Designing a helical minibinder for an MGMT family protein

The site poses a problem of mixed chemistry: leucines and prolines lie among glutamates, glutamines and arginines, spread over helices and loops. A binder has to cover the greasy parts without burying polar groups that then have no partner. The target is an MGMT family protein from Bacillota, and the binder has 64 residues in three helices.

Target sequence: MEPKNPSEPSFAQRVEEALLQVPPGRVVTYGGLALLAGRPRAARAVGMLMARNPYGELLPCHRVVSASGELSSRSFRQEQARRLRAEGVEVVDFHVDLSRYGWDGRSRS

Starting binder: MSKAARYVLEEYGDPRAALAFLERFMAAMERLLKTTRSERNRRLIRRDYETARRVYDEIAALLQ

Computed backbone of the complex, before any changes:
Amino acid sequence: MEPKNPSEPSFAQRVEEALLQVPPGRVVTYGGLALLAGRPRAARAVGMLMARNPYGELLPCHRVVSASGELSSRSFRQEQARRLRAEGVEVVDFHVDLSRYGWDGRSRS
Amino acid sequence: MSKAARYVLEEYGDPRAALAFLERFMAAMERLLKTTRSERNRRLIRRDYETARRVYDEIAALLQ
């Protein structure tokens, strides 16, 4: 965390706030989440933040996938697939079709 | 104390900050319910809300 002003959210907090907006049944990419959090080139930093909470009980980290739609690390991808399937997302060979399930931050259209 | 409560406390550094996050979490779940039509997914959002409420109560108890 890199707090610059006590009243302003950190990058980590902005990532978490953006992640909370992703509806069940949709996915976001690491880069898409970085963009929503205000640092569009920080996809790797988002990945490191997600690794701290790999099961995502309170944060839906399971809804975050790679730019190609591949599920995250090999050690968690089976559980990630299970959780995505429970939300109605089709997962084939640990891959999600982003044209069908990608979410870009639009909540009203 | 649950693992989820420990993670939130570790992330935010103190109980009051953790409670503030959980309030925003619950508000986000309420907002998602306004735009989610699938009954399956509405049930998942409600479950997440209730989980956050339980974690909130656990952490709030530390301030008693």

The structures and the effects on binding described here all come from prediction, so they are plausible estimates and none is a measurement.

At the start, binder F21, F25, A28 and V55 cover a hydrophobic patch formed by target L20, L58 and L59, while binder L32, N41 and I45 meet the target loop at P23 and P24. Each step makes substitutions in the running best, which is replaced only when a variant does better.

As a variant of the starting binder, Y7N with E39R and I45T is predicted to bind about equally well, and it is not kept. Binder position 7 only grazes the target either way, and position 39 has no steady contact. The smaller threonine loses most of the packing of binder I45 on target P24, at no evident net cost.

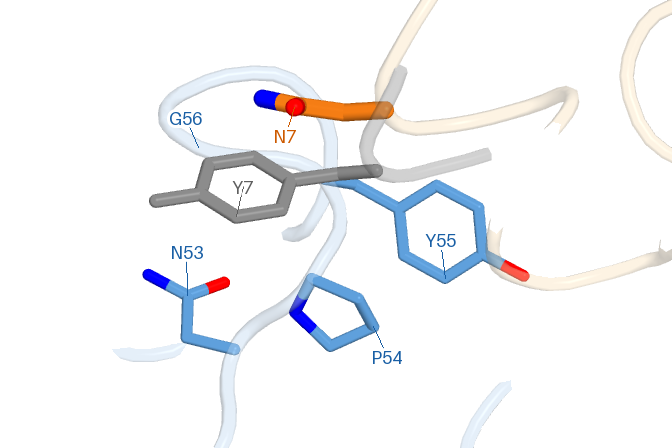
Y7N beside target N53, P54, Y55 and G56, with the old side chain gray, the new one orange and the target's residues blue. Here and below, any dashes link polar atoms that lie close in one sampled model; the discussion ignores those that don't recur across predictions.

The thing to know about L22Y with F25M and D48E is that it is predicted to weaken the interaction greatly. The binder can no longer be placed on the target with confidence. Binder F25 had rested on target L20 and L58, so losing its ring is a possible cause, but the three substitutions cannot be separated.

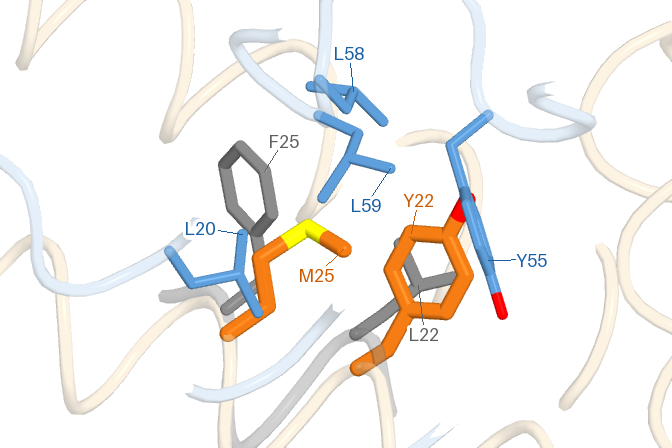
F25M and L22Y with target L20, Y55, L58 and L59.

Following D48Y alone, the binder is expected to bind far more weakly, again without a reliable bound arrangement. Binder D48, on the third helix, only brushes target R63. That slight contact hardly explains the loss, though there may be no room for a large ring.

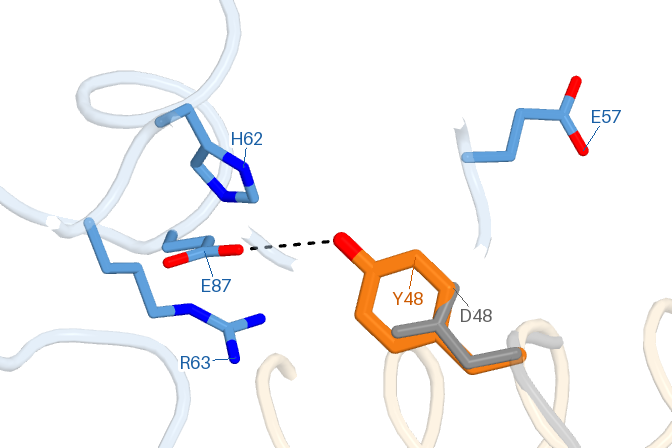
D48Y with target E57, H62, R63 and E87.

Predicted affinity following D48K turns out lower. The lysine packs on target E57 and hydrogen bonds to its backbone, and binder R40 gains contact with target A86. These additions do not account for the decline. Together with the previous step, it suggests that position 48 prefers a short side chain.

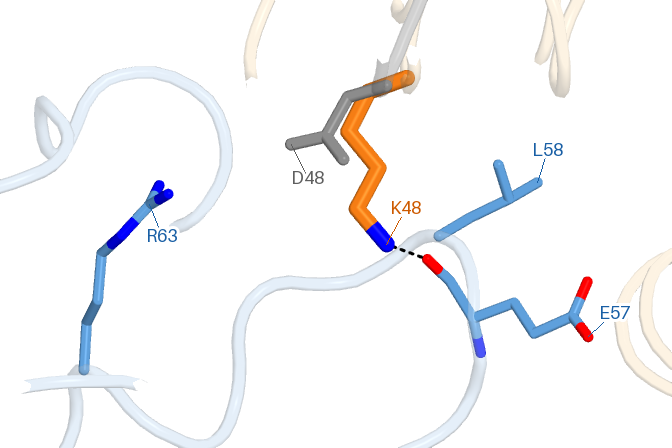
D48K with target E57, L58 and R63.

Introducing Y12W into the first helix decreases the computed affinity. Tryptophan still packs on target Q13 but loses the tyrosine's hydrogen bond to target E16, and binder A28 comes away from target L20. A side chain here may need to offer that glutamate a well-placed donor.

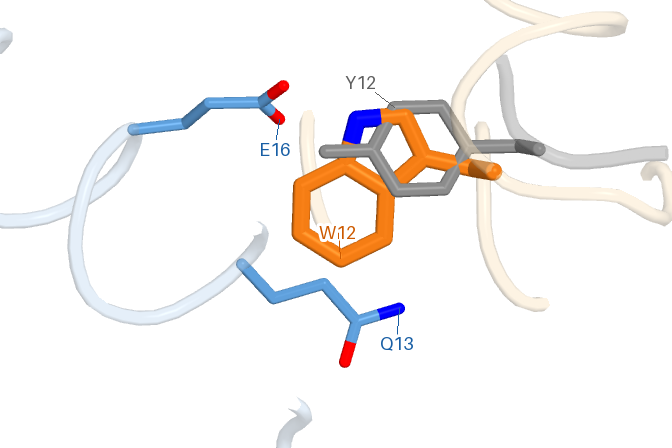
Y12W with target Q13 and E16.

A28V makes a variant that is modelled as about as effective as the running best, and it is set aside. Valine, on the second helix, keeps the contact with target L20 and reaches target Q21. Among other small shifts, the hydrogen bond from binder Y12 moves from target E16 to E17.

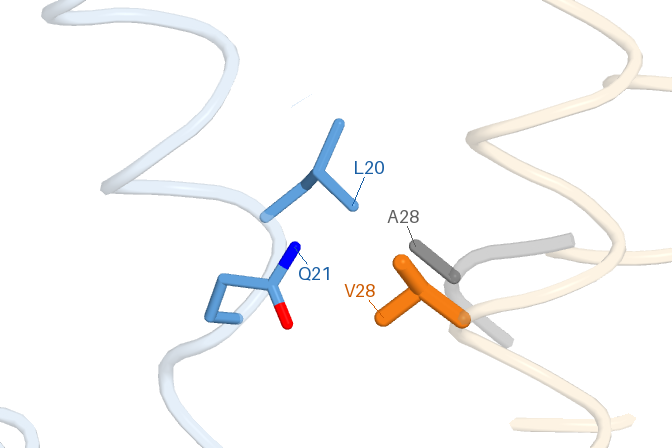
A28V with target L20 and Q21.

The main point about A52G is that it strengthens the predicted interaction, so it enters the running best. Both alanine and glycine barely reach target L58, and the contacts offer no explanation. Glycine usually destabilizes a helix, but removing the methyl group might let the third helix settle differently.

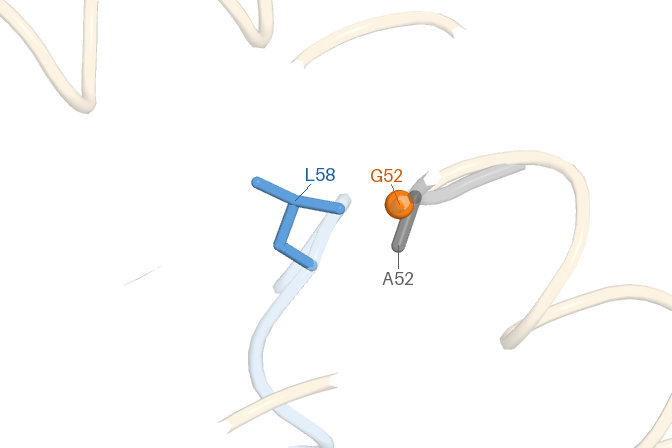
A52G beside target L58.

With L32F, the binder is predicted to bind more weakly. Leucine packs on target P23, whereas phenylalanine spreads across target Q21, V22, P23 and P24, and binder R54 gains a salt bridge to target E57. Despite the wider contact, the rigid ring perhaps crowds the loop.

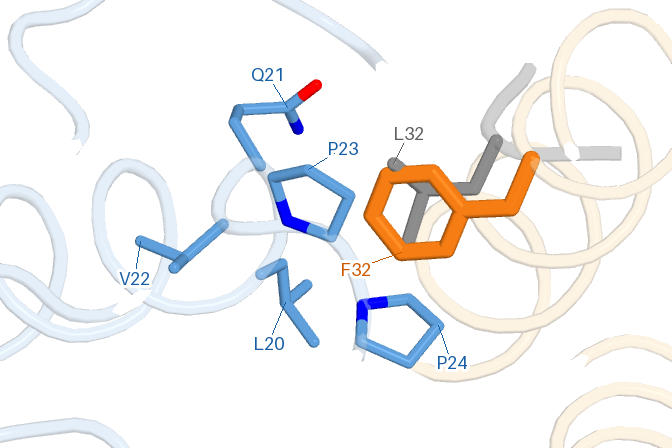
L32F against target L20, Q21, V22, P23 and P24.

Computed affinity after E11P with T35A and R40E comes out lower. Proline gives up the salt bridge from binder E11 to target R52 and may distort the first helix. Position 40 stops packing on target E87, which a glutamate could repel, and binder A35 only skims target R108. Binder V8 also replaces A4 against target L58. No single cause is isolated.

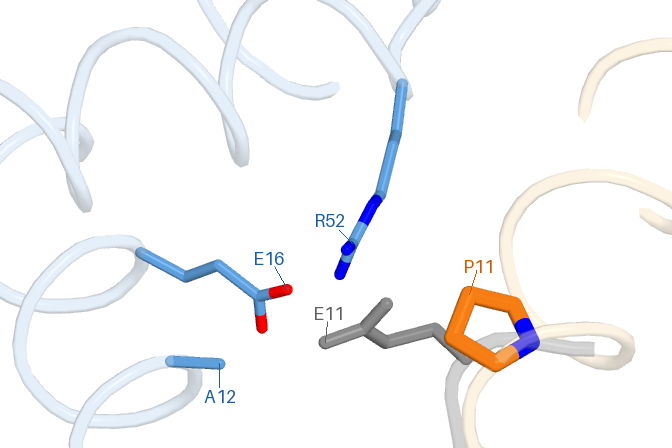
E11P with target A12, E16 and R52.

Introducing F21Y increases the predicted affinity, and it is carried forward. In the running best, this phenylalanine on the second helix packs on target L20. Tyrosine keeps that contact, adds target E16 and Y55, and hydrogen bonds to the backbone of target L58. Giving the new hydroxyl a partner plausibly outweighs the lost packing of binder A4 on target L58 and of binder Y12 on target Q13.

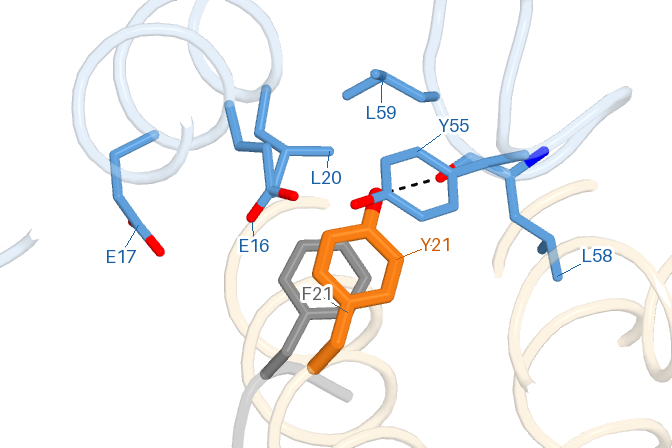
F21Y among target E16, E17, L20, Y55, L58 and L59.

As a variant of the running best, Y7N with Y12K and R40Q is predicted to be a stronger binder, and all three are kept. Lysine turns the hydrogen bond with target E16 into a salt bridge, still packs on target Y55 and now hydrogen bonds to it too. Binder N7 largely withdraws from target P54, position 40 remains barely in reach of target A86, and binder R31 gains a hydrogen bond to target Q21. The charge pairing is an appealing explanation, but the credit belongs to the set.

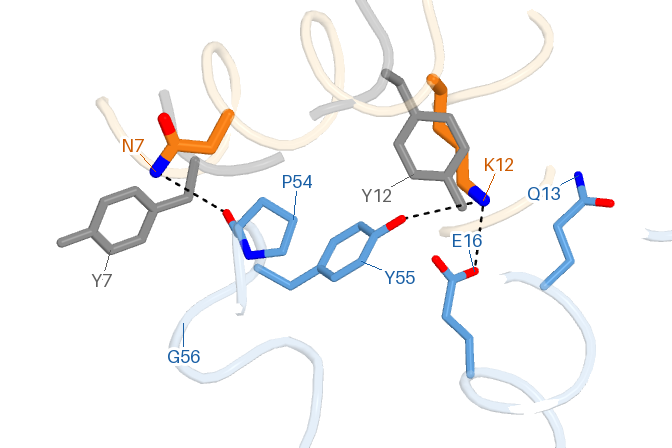
Y12K and Y7N with target Q13, E16, P54, Y55 and G56.

The thing to note about L33Y is that it leaves the modelled interaction about the same, so leucine stays. Neither side chain at this second-helix position makes steady contact with the target.

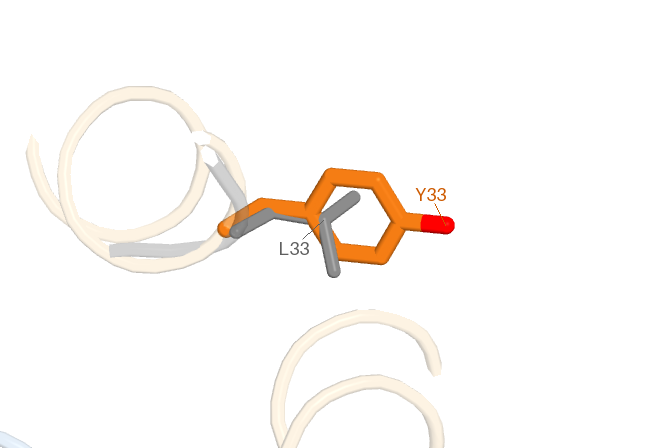
L33Y, with no target residue near enough to be drawn.

Following R24V, the binder is expected to bind about as strongly as before, and arginine is retained. Its salt bridge to target E17 gives way to faint valine contacts with target E17 and L20. The pair may contribute little, as is common when water competes for both charges.

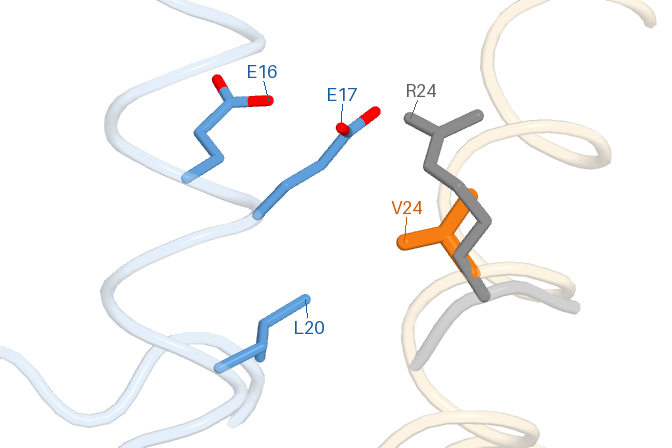
R24V with target E16, E17 and L20.

Predicted affinity following F25P turns out much lower. Proline still touches target L20 and L58 and adds Y55, but it lacks both the aromatic ring and the backbone NH that a helix needs. Although binder Y21 and L44 gain contacts, binder V8 leaves target Y55 and binder E11 loses target R52. This suggests that a distorted second helix shifts the whole interface.

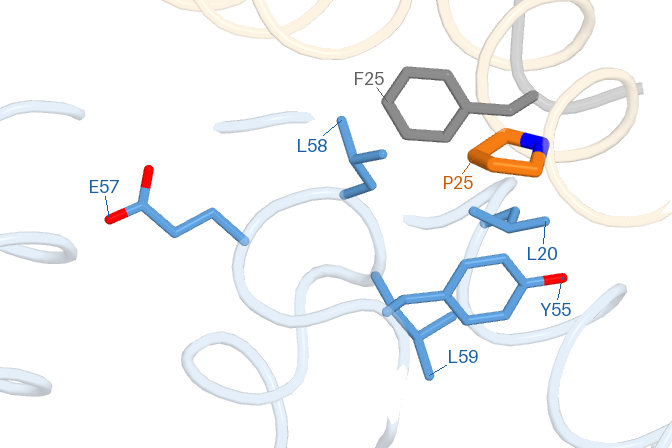
F25P with target L20, Y55, E57, L58 and L59.

Putting L44F into the third helix leaves the computed affinity essentially unchanged, and it is not adopted. Phenylalanine keeps the packing on target E87 and extends to A86, so this edge apparently has room for a ring without rewarding it.

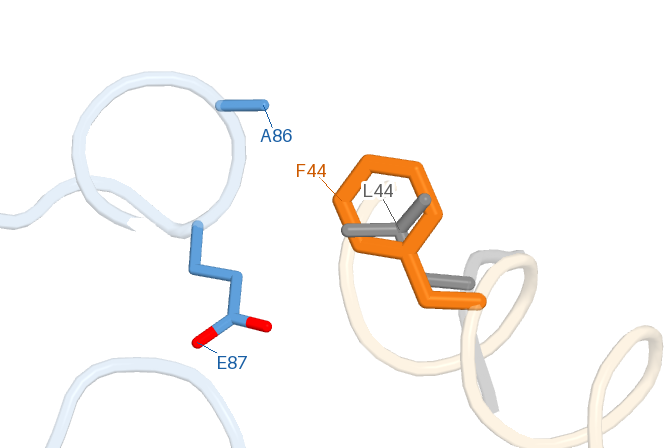
L44F against target A86 and E87.

T35D gives a variant predicted to be about as effective as the running best, which stays in place. Binder T35, late in the second helix, grazes target R108. Aspartate only brushes target S107, R108 and S109, forming no salt bridge.

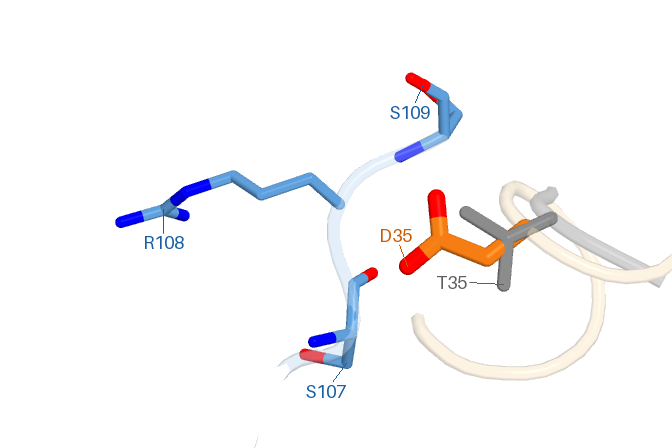
T35D near target S107, R108 and S109.

What matters about T35K is that it also leaves the predicted interaction roughly alone, so threonine remains. Lysine skims target S109, and binder R31 loses its hydrogen bond to target Q21. With either charge tolerated, position 35 seems peripheral.

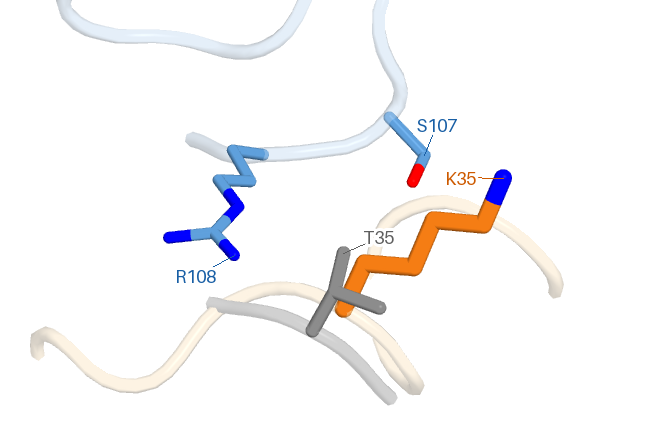
T35K near target S107 and R108.

After A4L with L32F and D48H, the binder is predicted to bind more weakly. Binder L4 packs on target Y55 and L58, where alanine scarcely touched L58, and F32 again spreads over target Q21 through P24. Histidine replaces a like-charge approach to target E57 with packing. The loss agrees with the earlier steps at positions 32 and 48, but the share of each substitution is unknown.

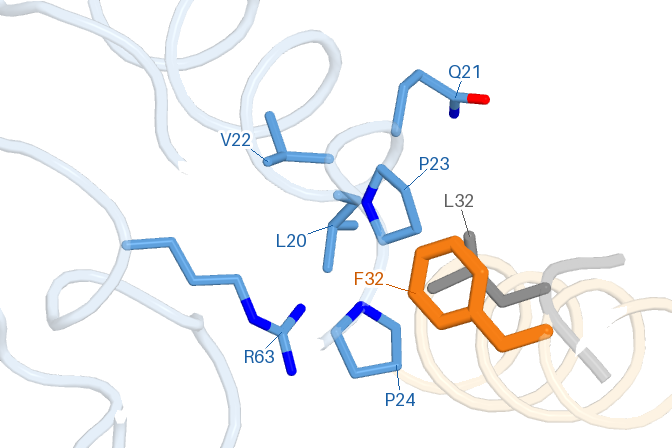
L32F with target L20, Q21, V22, P23, P24 and R63.

The best design overall carries Y7N, Y12K, F21Y, R40Q and A52G. It has a confidently modelled interface and is predicted to bind far better than the starting binder.

Final binder: MSKAARNVLEEKGDPRAALAYLERFMAAMERLLKTTRSEQNRRLIRRDYETGRRVYDEIAALLQ

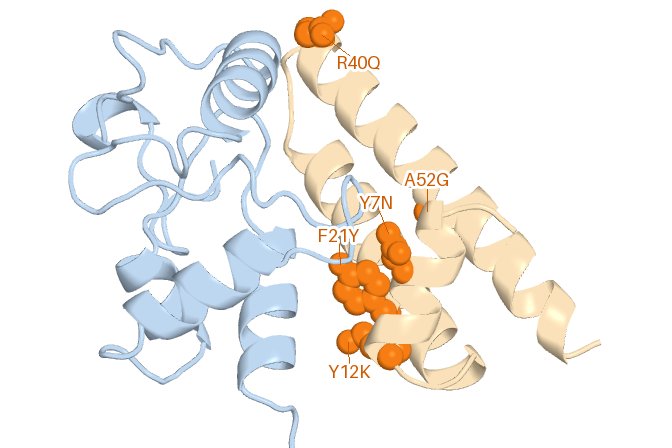
The final complex, with the target pale blue, the binder pale orange and the side chains that differ from the start as orange spheres.

For this target, the predictions favor an intact second helix laid over the hydrophobic patch. Binder position 25 suits phenylalanine against target L20 and L58, position 28 takes alanine or valine, and position 21 does better with tyrosine, which can hydrogen bond to the target backbone. Around target P23, P24 and E87, the design keeps leucine at 32, asparagine at 41 and hydrophobic side chains at 44 and 45. Glycine is favored over alanine at 52, for reasons that remain unclear.

On the first helix, the favored design pairs binder E11 with target R52 and binder K12 with target E16, and binder V8, E11 and K12 all pack on target Y55. Binder positions 24, 33, 35 and 44 tolerate the changes tried. The predictions argue against proline at 25, tryptophan at 12, phenylalanine at 32 and larger replacements for aspartate at 48, even where these add contacts.